Student: The target is a YdaS family helix-turn-helix protein from Acetobacteraceae, possibly just one domain. How does an antibody grip a surface so rich in arginine and lysine?

Tutor: Those side chains offer charged tips for salt bridges and long hydrocarbon stems for packing, while nearby backbone offers hydrogen bonds. The problem is how to combine them. Every structure and binding change here is computed from predicted interfaces, not measured.

Student: Here are the sequences, numbered sequentially along each chain.

Target: MNTREIIRRAGGPLKVAKAVGRHHATVIGWRRVPAEHARTVARMAGLTPHDLRPDVFGPETTHERGAA

Starting antibody Fv, our first baseline: VH: QVQLVQSGAEVKKPGSSVKVSCKASGYTFSRSQTNWVRQAPGQGLEWMGRIIPFNGYTDYNGKFKGRVTITADKSTSTAYMELSSLRSEDTAVYYCARDNYKNIYLLYWGQGTLVTVSS VL: DIVMTQTPLSLPVTPGEPASISCRSSKSLLDLDGNTYLYWYLQKPGQSPQLLIYQASNRASGVPDRFSGSGSGTDFTLKISRVEAEDVGVYYCAQNMEYPITFGGGTKVEIK

The predicted pose of the binder on its target:
């Protein structure tokens, strides 16, 4: 899932910007979610910080994804 | 094949509560969101709220002023919607609907559950 | 909340003829990511709603190509190029630009 899909799933750039205290134009410009915001954005999108930033939190393990 | 099966019709008195279930079968991800949408007789569709079962994140239509509680049980692939302090205007068909874990919202729909509120 | 206004309320059609349904939103549904968060549903008699069009113009899987969606911003149109008997029901537009998700009032398409 790319960064644009993650932001949309979290409710869009305006909603994410409000939640993380940034201007929405900054959020639109993200090539990846900043590590400092990964936990907040992941919660809003129903993902894990590993999904957003595996370079910081490590690869997602299979048991964390859930099947159903 | 994704299938959403809802609990059966209910008749309730004003002031009581109702809890409707929505069991997913076939293919589902815990990260798919489950939405609840209702339709009063002869009326349009009204979104009530959603849950993402993976982490329990919920989002509610403020129109219901906290009367709606949405929960999920990942082990049974079942979501629940509870509506409290029922009024006659809450008489409606209640639907659950799920996305495809991506950008296609309200893709899979349950068969609907008629809740009738009468004194 | 974003208000969705549908016209007409009722649309009697002759099979084989085109039909057009209008939907307007009180706020732009074009997000700053370049996507438009407008959806079309059909509720056939006695059935649950089914998705026809997602993101203004994309047909859902299995939806015939006689259905097309267009528009951006606040003005949207669903067109049926040649209405068939199985196309009867109530059509709803919906937005997911912001929560709560909101629906248009519906357009009842029926054979005259």
């Amino acid at each position: 899932m790319n960064t644009r899909e993650i932001i949309r799933r979290a409710g869009g750039p305006l909603k994410v910007a409000k939640a993380v205290g940034r201007h929405h134009a900054t959020v639109i410009g993200w090539r990846r979610v900043p590590a400092e915001h990964a936990r907040t954005v992941a919660r809003m999108a129903g993902l894990t910080p590993h999904d957003l930033r595996p370079d910081v939190f490590g690869p997602e393990t299979t048991h964390e994804r859930g099947a159903a | 094949q994704v299938q959403l099966v809802q609990s059966g019709a209910e008749v309730k008195k004003p002031g009581s509560s109702v809890k409707v279930s929505c069991k997913a079968s076939g293919y589902t991800f815990s990260r798919s969101q489950t939405n609840w949408v209702r339709q009063a007789p002869g009326q349009g569709l009204e979104w009530m709220g959603r849950i993402i079962p993976f982490n329990g994140y919920t989002d509610y239509n403020g129109k219901f002023k906290g009367r709606v509680t949405i929960t999920a049980d990942k082990s049974t692939s079942t979501a629940y919607m509870e509506l409290s302090s029922l009024r006659s205007e809450d008489t409606a068909v209640y639907y659950c609907a799920r996305d495809n874990y991506k950008n296609i919202y309200l893709l899979y729909w349950g068969q609907g559950t008629l809740v009738t509120v009468s004194s | 909340d974003i208000v969705m206004t549908q016209t007409p309320l009722s649309l009697p059609v002759t099979p084989g003829e085109p039909a057009s349904i209008s939907c307007r939103s009180s706020k732009s549904l074009l997000d700053l990511d370049g996507n438009t968060y407008l959806y079309w549903y059909l509720q056939k008699p006695g059935q649950s709603p089914q998705l026809l069009i997602y993101q203004a113009s994309n047909r859902a899987s299995g939806v015939p190509d006689r259905f097309s969606g267009s528009g951006s911003g606040t003005d949207f149109t669903l067109k049926i190029s040649r209405v068939e008997a199985e196309d009867v029901g109530v059509y709803y537009c919906a937005q997911n630009m912001e929560y709560p998700i909101t629906f248009g009032g519906g357009t009842k398409v029926e054979i005259k």

What comes of heavy phenylalanine 54 to valine with light tyrosine 37 to arginine?

Tutor: The mutant ranks worse. Heavy Phe54 rests on target Thr48 and Glu64, whereas the smaller valine reaches only Gly46. Light Arg37 still lies against target Arg8 but brings like charges together. Either could be costly.

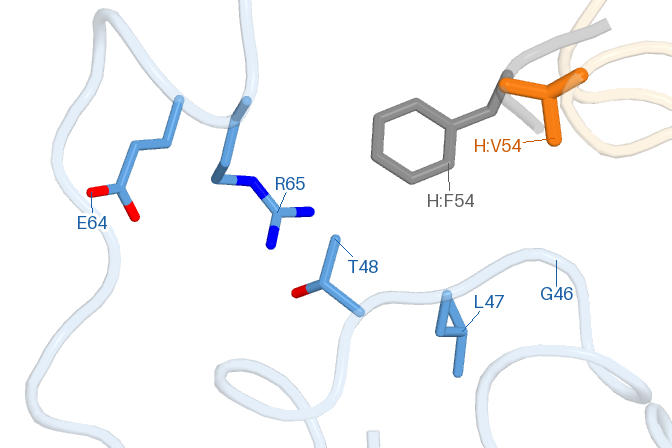
Heavy phenylalanine 54 to valine near target Gly46, Thr48 and Glu64, with the old side chain gray, the new orange and target residues blue. Dashes in these pictures mark polar contacts in a single prediction; some don't hold up in repeat predictions, and the text doesn't count them.

Student: And heavy threonine 28 to leucine, heavy aspartate 59 to proline and light asparagine 96 to tyrosine?

Tutor: Binding is predicted to be greatly impaired, and no reliable pose emerges. In the baseline, heavy Thr28 touches target Ala68 and light Asn96 grazes Arg8. Proline cannot replace heavy Asp59's salt bridge to target Lys15, one possible cause.

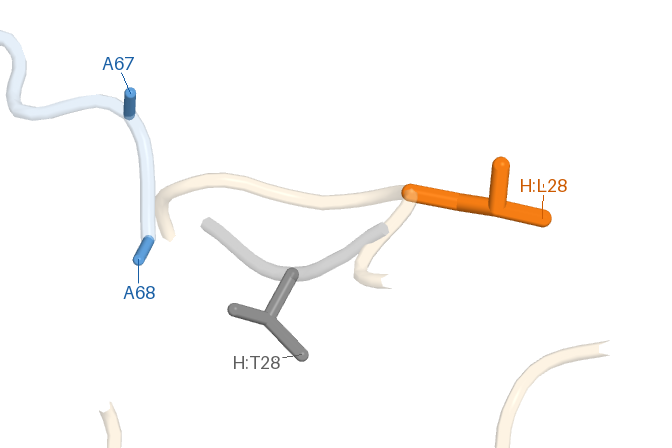
Heavy threonine 28 to leucine, overlaid on the baseline pose beside target Ala67 and Ala68.

Student: What about heavy serine 32 to alanine and heavy asparagine 55 to histidine?

Tutor: This mutant is much less likely to bind, by the model, and its placement is uncertain. Heavy Ser32 has no stable contact, but heavy Asn55 hydrogen-bonds to target Arg43's backbone, a geometry histidine may not reproduce.

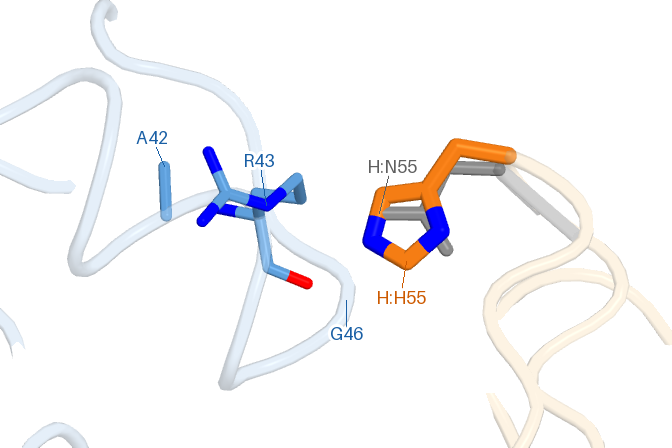
Heavy asparagine 55 to histidine, overlaid on the baseline pose near target Ala42, Arg43 and Gly46.

Student: Suppose we take heavy arginine 31 to lysine, aspartate 99 to asparagine and tyrosine 105 to arginine?

Tutor: It ranks far worse, without a dependable pose. In the baseline, heavy Arg31 pairs with target Asp51 and Glu60, heavy Asp99 pairs with Arg9, and heavy Tyr105 brushes Arg9. Removing an acid and adding a base near that arginine may be unfavorable.

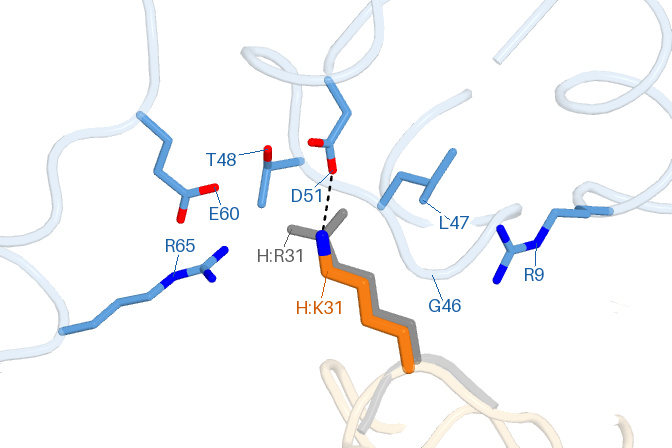
Heavy arginine 31 to lysine among target Arg9, Asp51, Glu60 and Arg65.

Student: How about heavy arginine 31 to histidine, heavy tyrosine 105 to aspartate and light tyrosine 37 to tryptophan?

Tutor: The modelled interface holds about level. Heavy His31 keeps a backbone hydrogen bond to target Arg9, but both salt bridges go, as does the repulsion with Arg65. Target Arg8 packs against the tryptophan and swaps light Asp31 for heavy Asp105 as its partner. Light Glu98 gains contacts with target Gly12 and Leu14, so gains may offset losses.

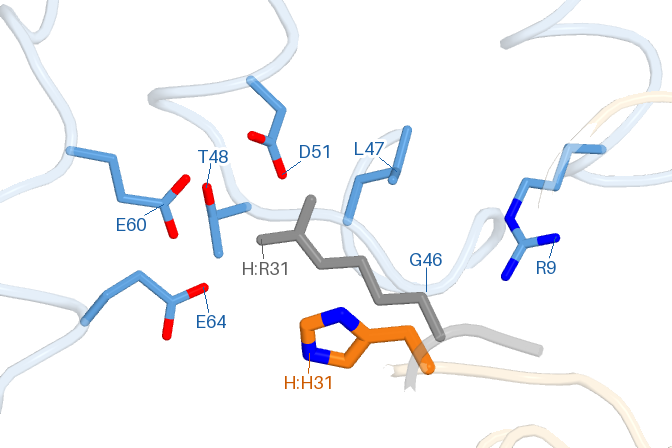
Heavy arginine 31 to histidine near target Arg9, Asp51 and Glu60.

Student: And heavy phenylalanine 29 to isoleucine with heavy asparagine 55 to arginine?

Tutor: That ranks worse, with no trustworthy pose. Heavy Phe29 has no lasting target contact. Arginine at heavy 55 may be too long and too positive to replace the bond to target Arg43's backbone.

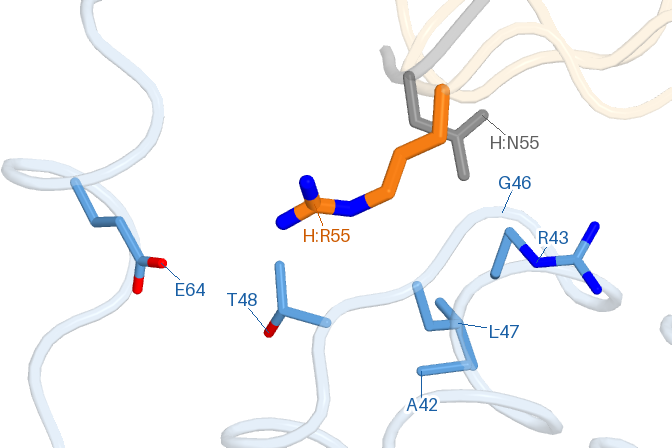
Heavy asparagine 55 to arginine near target Arg43, Gly46 and Glu64.

Student: What about heavy phenylalanine 29 to serine and heavy isoleucine 104 to leucine?

Tutor: The modelled interface improves greatly, and both edits enter the baseline. Neither old residue has a steady contact. Now heavy Ser29 grazes target Ala67, and heavy Leu104 packs against Arg8 and Arg9, perhaps because branching farther from the backbone suits their stems. Heavy Lys102 gains a backbone hydrogen bond to Arg9, and light Tyr99 engages target Gly11 and Lys15. The salt bridges from heavy Asp99 to Arg9 and light Asp31 to Arg8 disappear. Neither edit can take sole credit.

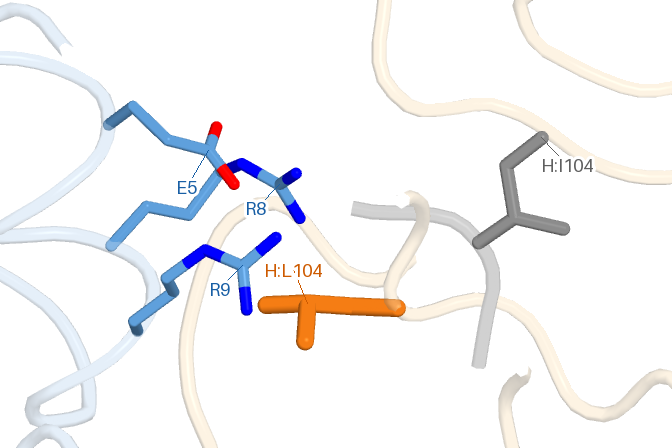
Heavy isoleucine 104 to leucine beside target Glu5, Arg8 and Arg9.

Student: From there, light aspartate 31 to glutamate and light methionine 97 to aspartate?

Tutor: The mutant ranks far worse. Light 31 switches its salt bridge from target Arg4 to Arg8, and light 97, previously just skimming Arg8, pairs with it too. Heavy Leu104 loses its packing on Arg8 and Arg9, so extra charge pairs apparently fail to compensate.

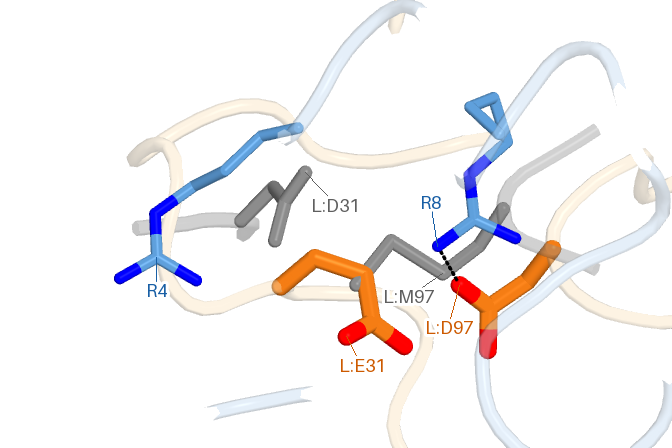
Light methionine 97 to aspartate and aspartate 31 to glutamate, with target Arg4 and Arg8.

Student: What of heavy arginine 31 to asparagine and light tyrosine 37 to histidine?

Tutor: They are predicted to impair binding severely. Heavy Asn31 bonds to target Gly46's backbone but gives up the salt bridges to Asp51 and Glu60. Light His37 still meets Arg8, while light Tyr99 leaves Lys15. The histidine 31 mutant tolerates losing those bridges, so they may be only part of the explanation.

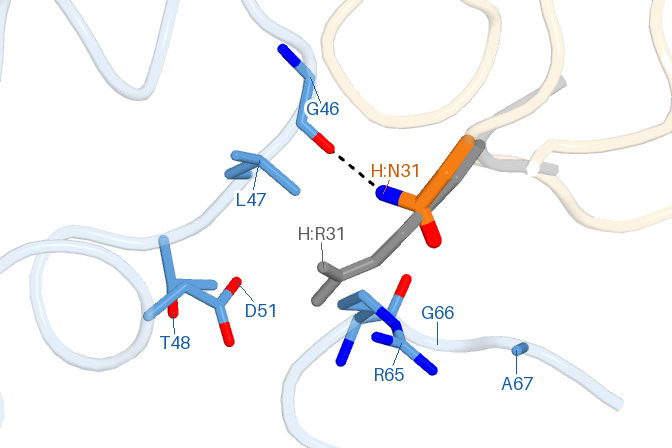
Heavy arginine 31 to asparagine near target Gly46, Asp51 and Arg65.

Student: And heavy tyrosine 57 to alanine, aspartate 59 to asparagine and asparagine 103 to aspartate?

Tutor: The modelled interface deteriorates sharply. Alanine scarcely reaches target Arg43 and Met44, where the ring packed, and neutral asparagine forfeits the Lys15 salt bridge. Heavy 103 loses its faint touch on target Arg9, and heavy Tyr101 and Lys102 lose their backbone bonds to it. The cost is probably shared.

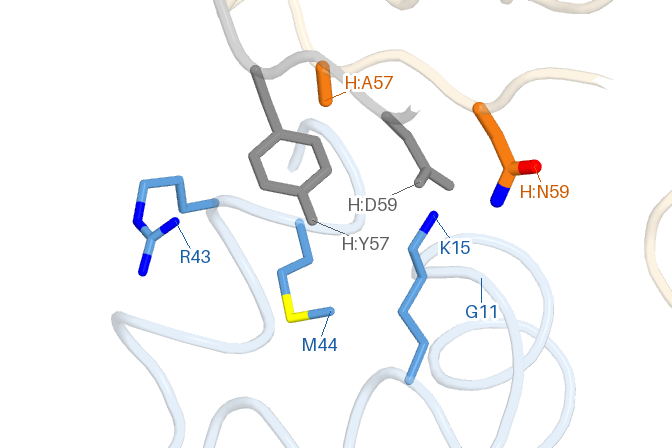
Heavy aspartate 59 to asparagine and tyrosine 57 to alanine, with target Gly11, Lys15, Arg43 and Met44.

Student: What about heavy arginine 50 to glutamate and isoleucine 52 to glutamine?

Tutor: By the model, binding becomes far less likely, and no convincing pose is found. Heavy Arg50 donates a hydrogen bond to target Arg9's backbone, which glutamate cannot do. Glutamine also puts a polar group where heavy Ile52 sits against target Gly46.

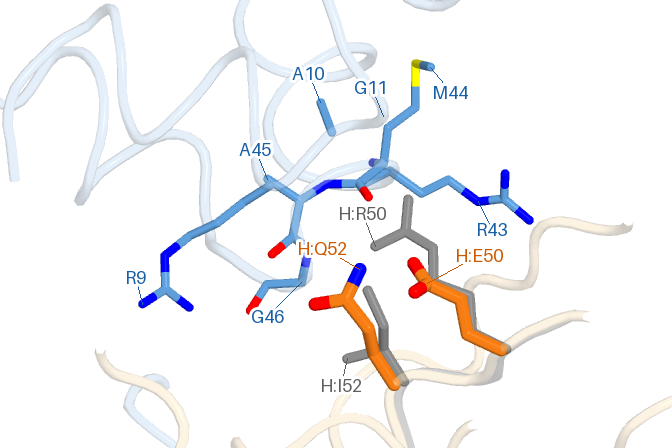
Heavy arginine 50 to glutamate and isoleucine 52 to glutamine, overlaid on the baseline pose near target Arg9 and Gly46.

Student: Then heavy isoleucine 52 to leucine, heavy leucine 104 to valine and light tyrosine 37 to phenylalanine?

Tutor: It ranks much worse. Heavy Leu52 keeps target Gly46 and adds Ala45, and light Phe37 stays on Arg8. But heavy Val104 loses the packing on Arg8 and Arg9, and heavy Lys102's backbone bond goes. Valine may be too short and, like isoleucine, branch too early.

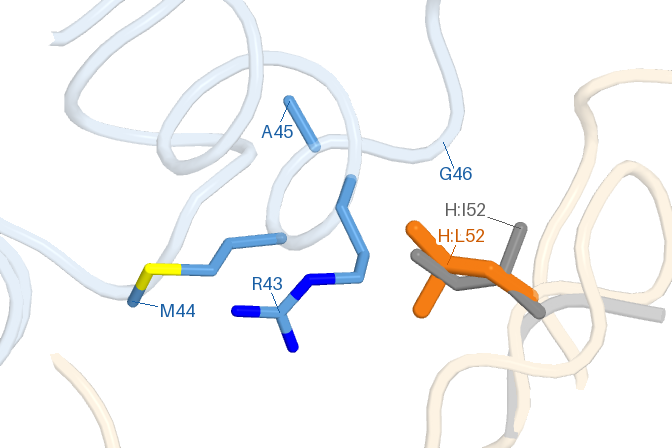
Heavy isoleucine 52 to leucine beside target Ala45 and Gly46.

Student: How do heavy serine 30 to aspartate, asparagine 55 to tyrosine and tyrosine 57 to phenylalanine fare?

Tutor: Predicted binding is strongly impaired. Heavy Asp30 newly touches target Gly66, and heavy Phe57 stays on Arg43 and Met44. Heavy Tyr55 packs on target Ala42, Arg43 and Gly46, trading the Arg43 backbone bond for one to Leu47. Heavy Leu104 slips off Arg8, so the added bulk may shift the fit.

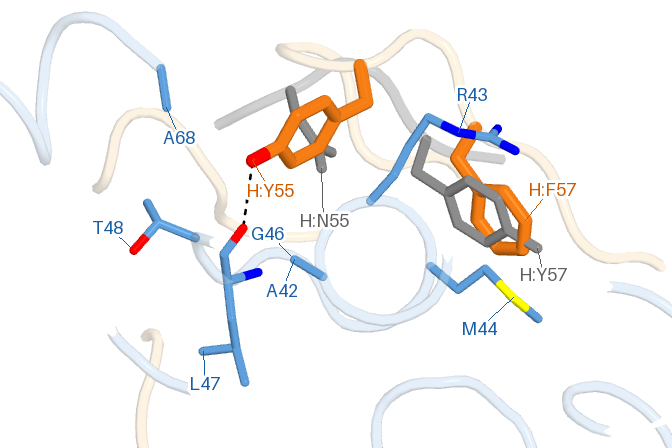
Heavy asparagine 55 to tyrosine and tyrosine 57 to phenylalanine, near target Arg43, Met44 and Leu47.

Student: And heavy serine 30 to glutamate, light leucine 32 to proline and light tyrosine 99 to tryptophan?

Tutor: The modelled interface deteriorates. Heavy 30 remains unengaged, and light Trp99 preserves the contacts with target Gly11 and Lys15. Light 32 moves from target Arg4 to Ile28. Heavy Tyr101 and Lys102 lose their bonds to Arg9, and heavy Arg31 loses Glu60, which may outweigh gains elsewhere.

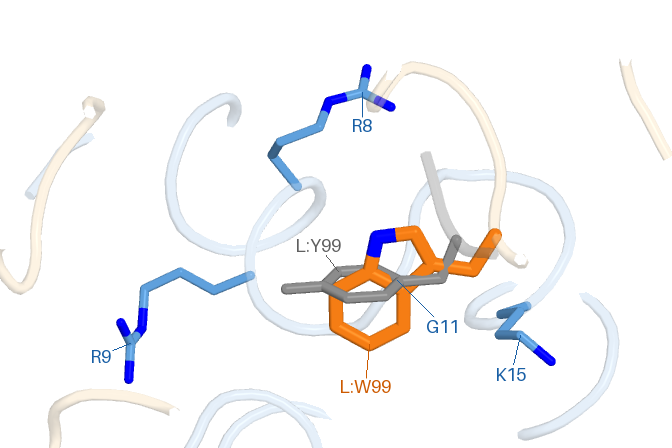
Light tyrosine 99 to tryptophan near target Gly11 and Lys15.

Student: What about heavy asparagine 55 to aspartate with light methionine 97 to glutamine?

Tutor: This ranks far worse and has no credible pose. Light Met97 only grazes target Arg8. Aspartate matches asparagine's size but lacks its hydrogen-bond donor, so it may be unable to hold target Arg43's backbone.

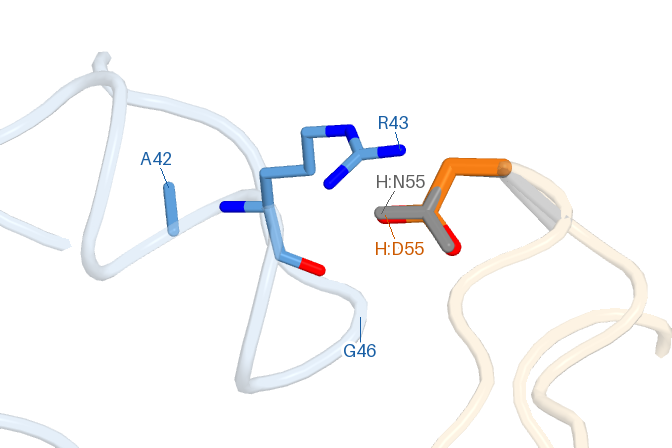
Heavy asparagine 55 to aspartate, overlaid on the baseline pose near target Ala42, Arg43 and Gly46.

Student: And heavy threonine 28 to isoleucine, heavy threonine 34 to serine and light isoleucine 101 to leucine?

Tutor: They are predicted to improve binding, and all three join the baseline. None of these positions steadily touches the target before or after, so contacts do not explain the gain.

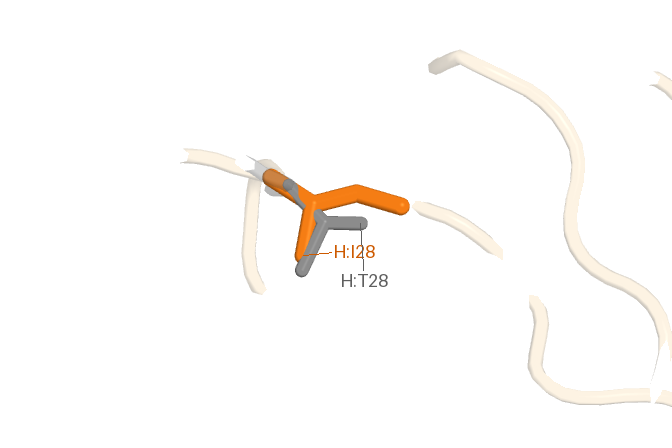
Heavy threonine 28 to isoleucine, with no target residue near enough to draw.

Student: Which design is best overall?

Tutor: That one, with heavy Ile28, Ser29, Ser34 and Leu104 and light Leu101. It ranks far better than the start, with a confidently predicted interface.

Its sequence: VH: QVQLVQSGAEVKKPGSSVKVSCKASGYISSRSQSNWVRQAPGQGLEWMGRIIPFNGYTDYNGKFKGRVTITADKSTSTAYMELSSLRSEDTAVYYCARDNYKNLYLLYWGQGTLVTVSS VL: DIVMTQTPLSLPVTPGEPASISCRSSKSLLDLDGNTYLYWYLQKPGQSPQLLIYQASNRASGVPDRFSGSGSGTDFTLKISRVEAEDVGVYYCAQNMEYPLTFGGGTKVEIK

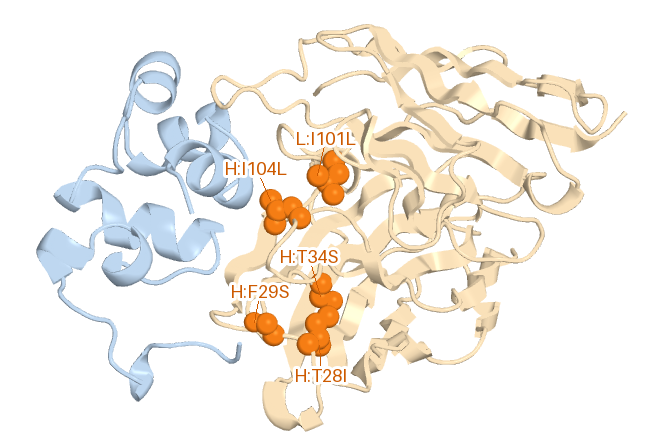
The whole final complex, with the target pale blue, the binder pale orange and side chains changed from the start as orange spheres.

Student: So what does this target want?

Tutor: The predictions favor packing and backbone hydrogen bonds around target Arg8 and Arg9: leucine at heavy 104, an aromatic at light 37, and bonds to Arg9 from heavy Arg50, Tyr101 and Lys102. Light Tyr99 holds target Gly11's backbone.

Along target Arg43 to Thr48, they favor hydrophobic heavy Ile52, aromatic rings at heavy 54 and 57, and a small neutral donor, asparagine, at heavy 55. The favored salt bridges join heavy Asp59 to target Lys15, light Asp31 to Arg4, and heavy Arg31 to Asp51 and Glu60.

They disfavor replacing heavy Asn55, shrinking the packing side chains, adding positive charge beside the target's arginines, and gaining salt bridges at the expense of heavy Leu104's packing. Every mutant combines edits, so each preference remains an inference.